# Nanobody changes against a Dehalococcoidia VOC domain protein

The target is a VOC domain-containing protein from a Dehalococcoidia bacterium.

Target sequence: MEHVTVIRGINHAGFVVRDFEAAVRFYEEIVGLRVLDLLERTGASISQVVGYENAHLRIAKMAAEGEEHFLELIEYVRPTAGERASEERAIIGGSHVGFIVDDIQTVFERVVANGAIEMNPPANIGPGRWACYMQDPEGNWIEFIQQD

Starting nanobody, numbered sequentially along its chain: QVQLVESGGGSVQAGGSLRLSCAASGSLGSGYIVGWFRQAPGKEREGVAALSQSIGMTYYADSVKGRFTVSLDNAKNTVYLQMNSLKPEDTALYYCAAQAPGEFTSVEPGFMDYWGQGTQVTVSA

All structures and binding effects here are model predictions, and experiments might show otherwise.

## Step 1: F to E at position 104, V to I at position 107

Problem: How does this pair of CDR3 changes compare with the starting design?

Solution: The modelled interaction gets stronger, and both changes carry forward. F104 rests against target L39 and R41, whereas E104 leaves L39 and forms a salt bridge with R41. I107 keeps valine's contacts and backbone hydrogen bonds with target D37 and L38. The charge pairing plausibly helps, but neither change is tested alone.

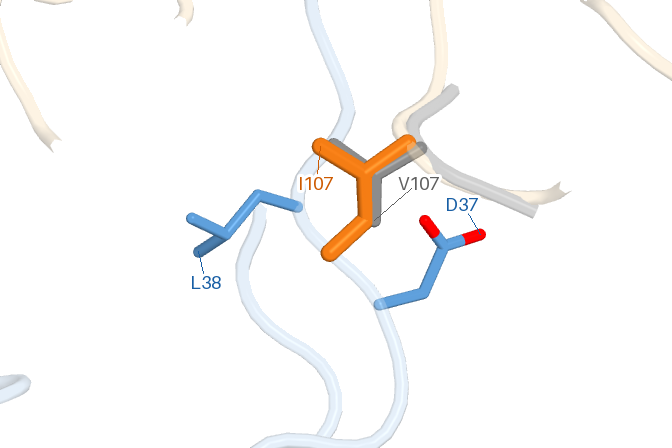
V to I at position 107 beside target D37 and L38, with the old side chain gray, the new orange and the target blue. Here and below, any dashes link polar atoms that lie close in one sampled model; the description keeps to bonds found in a majority of the models.

## Step 2: S to T at position 106

Problem: CDR3's S106 hydrogen-bonds to target D37. What does an added methyl group do?

Solution: The design falls far behind in the prediction, with no reliable binding arrangement. Threonine keeps the hydroxyl, so its branch may be too bulky here.

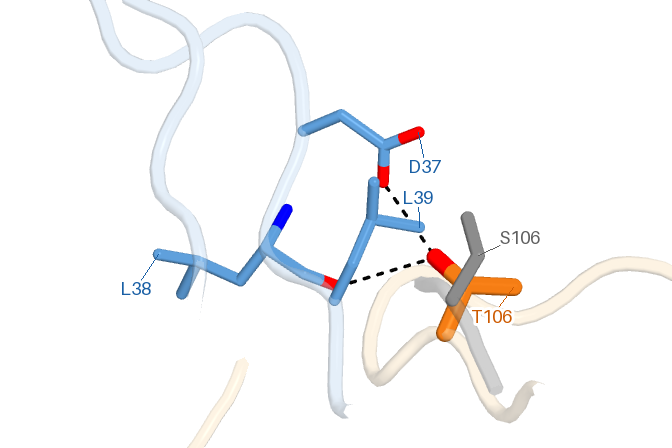
S to T at position 106, with target D37, L38 and L39.

## Step 3: T to Y at position 105, S to Y at position 106

Problem: What happens with neighbouring tyrosines in CDR3?

Solution: The pair scores far below the best design so far. Originally, T105 bonds backbone to backbone with target E40, and S106 bonds to target D37. The model now cannot place the nanobody with confidence. Crowding is possible, though this step cannot separate the changes.

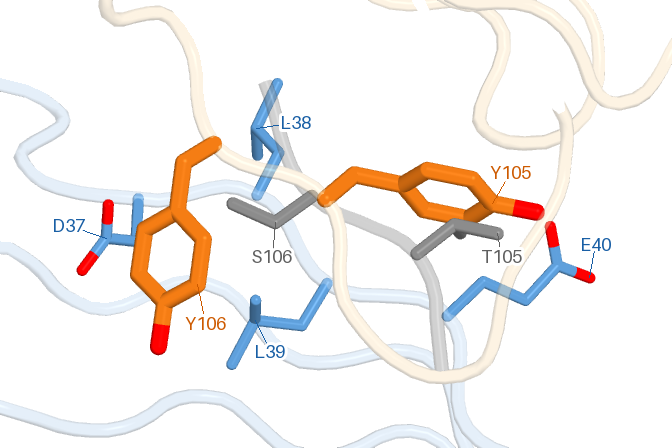
Y replacing T at position 105 and S at position 106, with target D37 through E40.

## Step 4: T to H at position 105

Problem: How does histidine fare at this CDR3 position?

Solution: It is predicted to be very harmful. H105 keeps the backbone bond and also presses against target E40. Binder I55 and M57 gain contacts, while binder T58 loses a hydrogen bond to target R25. The ring may shift the fit, but the contacts do not explain so large a loss.

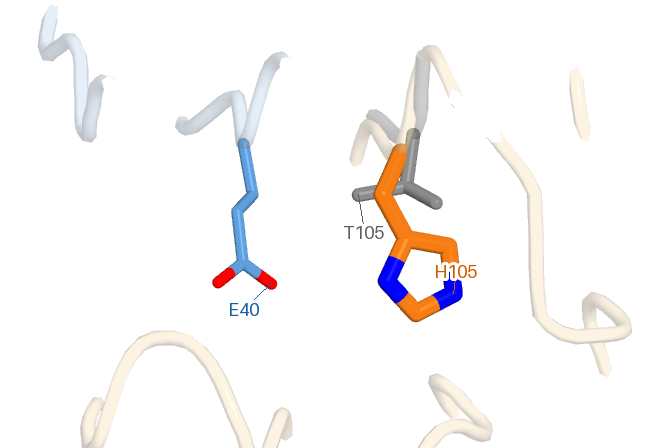
T to H at position 105, with target E40.

## Step 5: T to Y at position 105

Problem: What does this tyrosine do when binder S106 stays in place?

Solution: The modelled interaction gets much weaker. No dependable complex emerges, so T105's bond to target E40 has no clear counterpart. This change alone suffices for a loss like that in step 3.

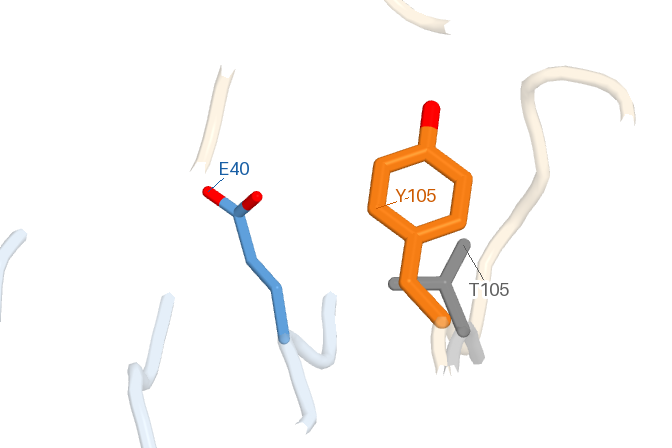
T to Y at position 105, with target E40.

## Step 6: S to F at position 52

Problem: CDR2's S52 has no lasting contact with the target. What does an aromatic ring do here?

Solution: It comes out ahead in the prediction and is kept. F52 lies against target L38, L39 and E40, probably filling space along the strand that serine leaves empty. The gain comes despite binder D62 nearing the similarly charged target E28.

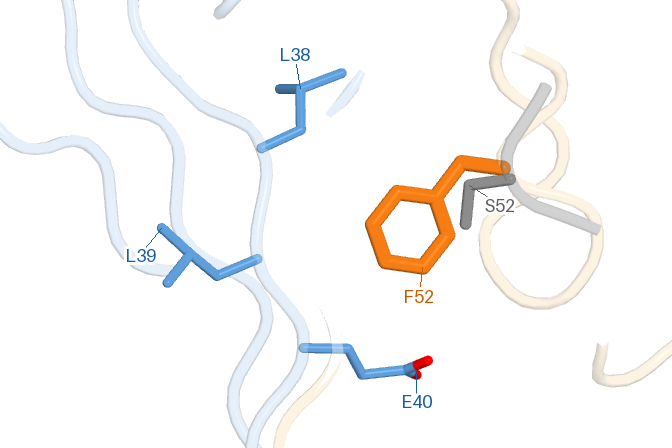
S to F at position 52, with target L38, L39 and E40.

## Step 7: S to G at position 54

Problem: What follows from removing this CDR2 side chain?

Solution: The design scores far below the best so far. S54 hydrogen-bonds to target E40, whereas G54 only grazes E40 and R58. Binder F52 also loses target L39 and E40, although binder T105 gains a bond to E40's backbone. The serine hydroxyl probably steadies this region.

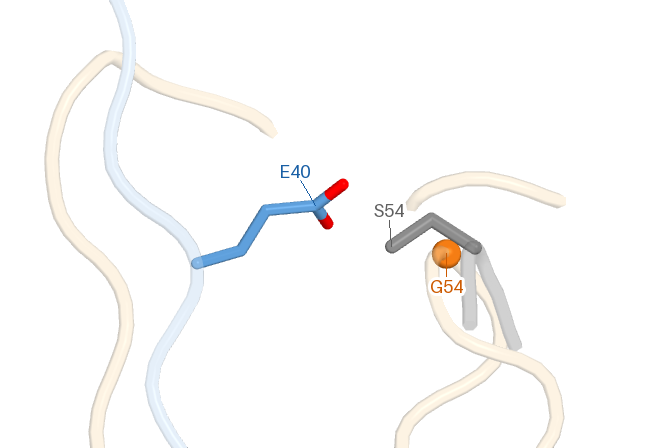
S to G at position 54, with target E40.

## Step 8: E to P at position 103

Problem: How does proline fare where CDR3 meets a target loop?

Solution: The modelled interaction gets weaker. P103 keeps the backbone hydrogen bond with target T42 but loses glutamate's packing against T42 and G43. Its short, rigid ring may follow the loop less well.

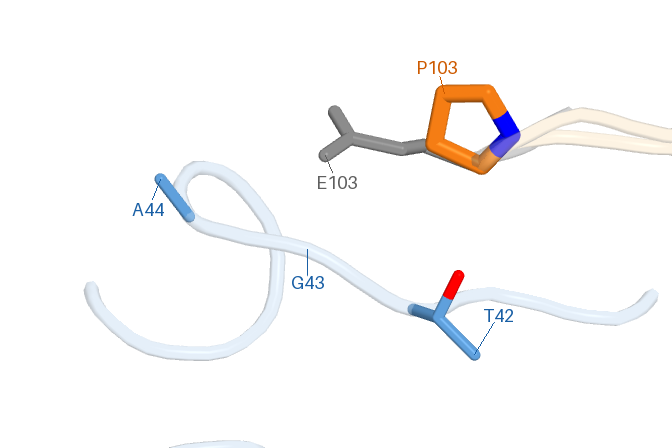
E to P at position 103, with target T42, G43 and A44.

## Step 9: G to R at position 102

Problem: What does a long, positive side chain do at this CDR3 position?

Solution: Arginine is predicted to be harmful. Both residues merely brush target T42, so the contacts offer no explanation. The binder loop may need glycine's flexibility.

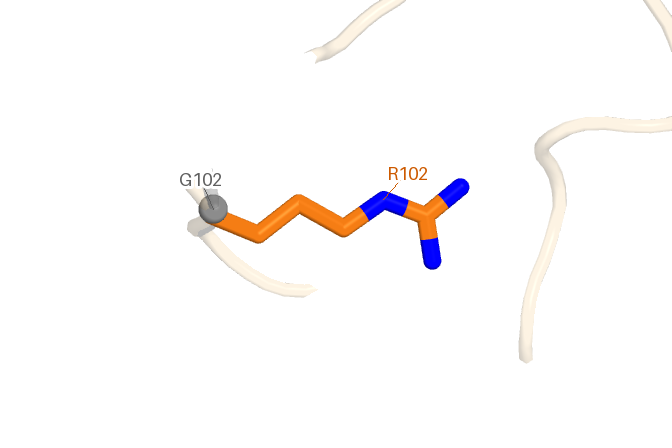
G to R at position 102, with no target residue near enough to draw.

## Step 10: T to F at position 105

Problem: How does a ring with no polar group fare in this part of CDR3?

Solution: It comes out far behind in the prediction. T105 bonds to target E40, but with F105 the docking is uncertain. Histidine, tyrosine and phenylalanine all lose heavily, suggesting that bulk matters more than polarity.

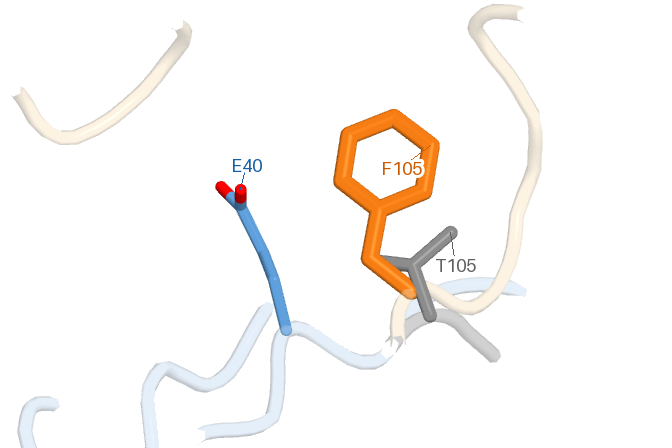
T to F at position 105, with target E40.

## Step 11: E to W at positions 104 and 108

Problem: What happens when tryptophans replace these CDR3 acids?

Solution: The modelled interaction gets much weaker. W104 touches target L39 and R41 but gives up the R41 salt bridge. W108 removes glutamate's charge conflict with target D37, yet hardly reaches D37 or L36. The lost bridge may matter, but neither change is isolated.

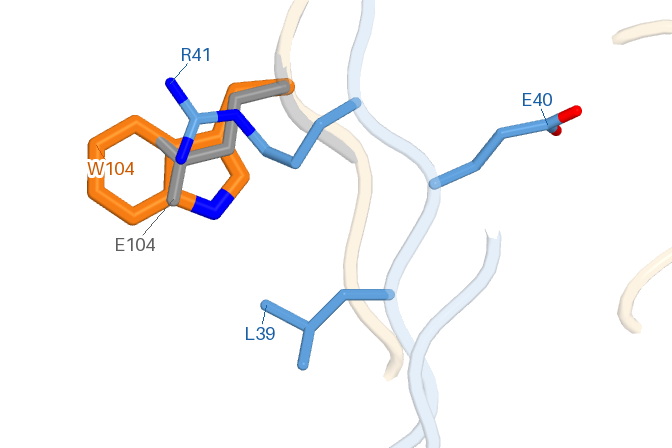
E to W at position 104, with target L39, E40 and R41.

## Step 12: I to L at position 55

Problem: Does the branching of this CDR2 side chain matter?

Solution: Leucine scores below isoleucine. L55 still meets target E40 and R58 but loses F20. Despite gains elsewhere, binder F52 loses some packing and binder I107 loses its backbone bond with target L38. Isoleucine's shape seems to fit better.

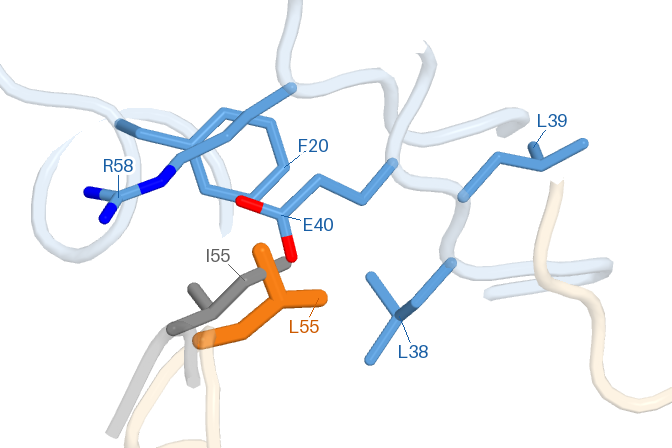
I to L at position 55, with target F20, L38, L39, E40 and R58.

## Step 13: S to Y at position 54, Y to F at position 59

Problem: How do these CDR2 changes fare together?

Solution: The pair is predicted to be very harmful. Beforehand, S54 bonds to target E40 and Y59 rests on target V35. Afterwards, the model finds no convincing placement. Losing serine's bond would fit step 7, but either change could be responsible.

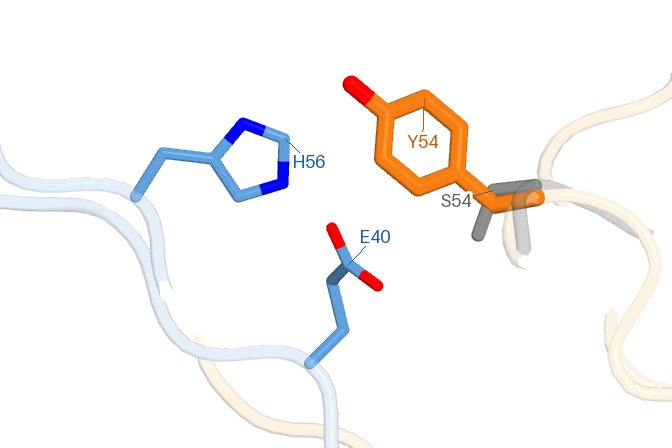
S to Y at position 54, with target E40 and H56.

## Step 14: E to R at position 108

Problem: What does reversing this CDR3 charge do?

Solution: It is predicted to be helpful and carries forward. E108 sits against target D37, acid beside acid. R108 keeps that contact and forms a salt bridge, so replacing repulsion with attraction probably explains the gain.

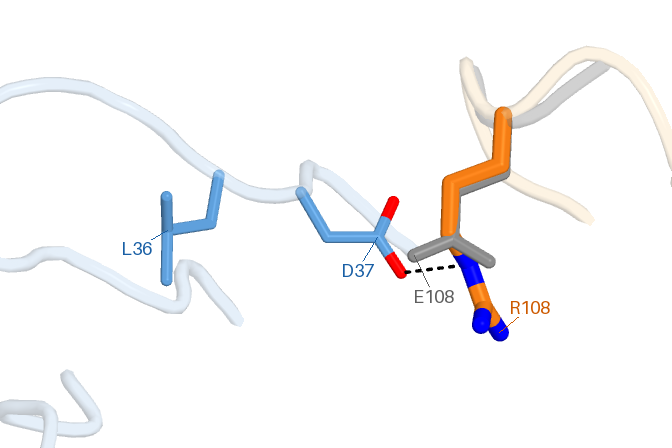
E to R at position 108, with target L36 and D37.

## Step 15: M to D at position 57

Problem: What happens when this CDR2 methionine becomes a short acid?

Solution: The design scores far below the best so far. M57 nestles against target F20, E21, V24 and L38, while D57 yields no trustworthy complex. A negative charge probably suits neither this largely hydrophobic patch nor its glutamate.

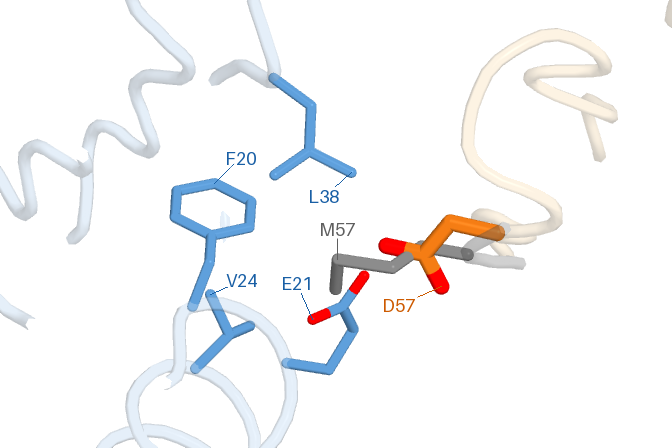
M to D at position 57, with target F20, E21, V24 and L38.

## The final design

The best design overall comes from step 14 and carries F52, E104, I107 and R108. It comes out far ahead of the start in the prediction, with a confidently modelled interface.

Final sequence: QVQLVESGGGSVQAGGSLRLSCAASGSLGSGYIVGWFRQAPGKEREGVAALFQSIGMTYYADSVKGRFTVSLDNAKNTVYLQMNSLKPEDTALYYCAAQAPGEETSIRPGFMDYWGQGTQVTVSA

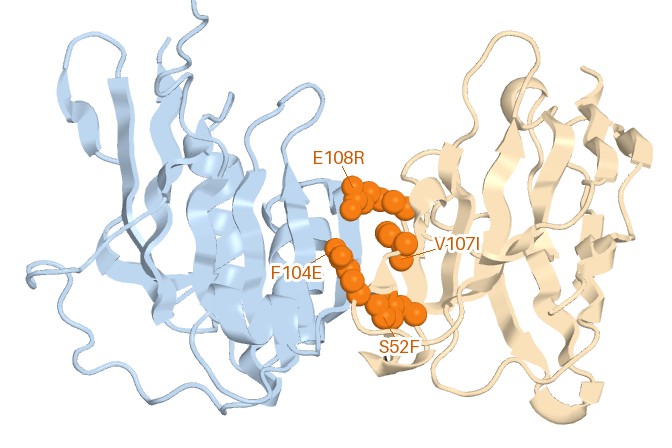
The final complex, with the target pale blue, the binder pale orange and changed side chains as orange spheres.

## What this target wants

The predictions favor a CDR3 that follows target D37 through T42, making backbone hydrogen bonds from binder E103, T105 and I107. They favor opposite charges alongside: binder R108 for target D37 and, less certainly, binder E104 for target R41. The framework's D62 and K65 pair with target R34 and E28, though neither is varied.

In CDR2, they favor aromatic F52 against the strand, hydrophobic I55 and M57 against the patch around target F20, and the small hydroxyl of S54 for target E40.

In the binder, they disfavor rings at 105, even slight extra bulk at 106, arginine at 102, proline at 103, glycine at 54, leucine at 55 and aspartate at 57.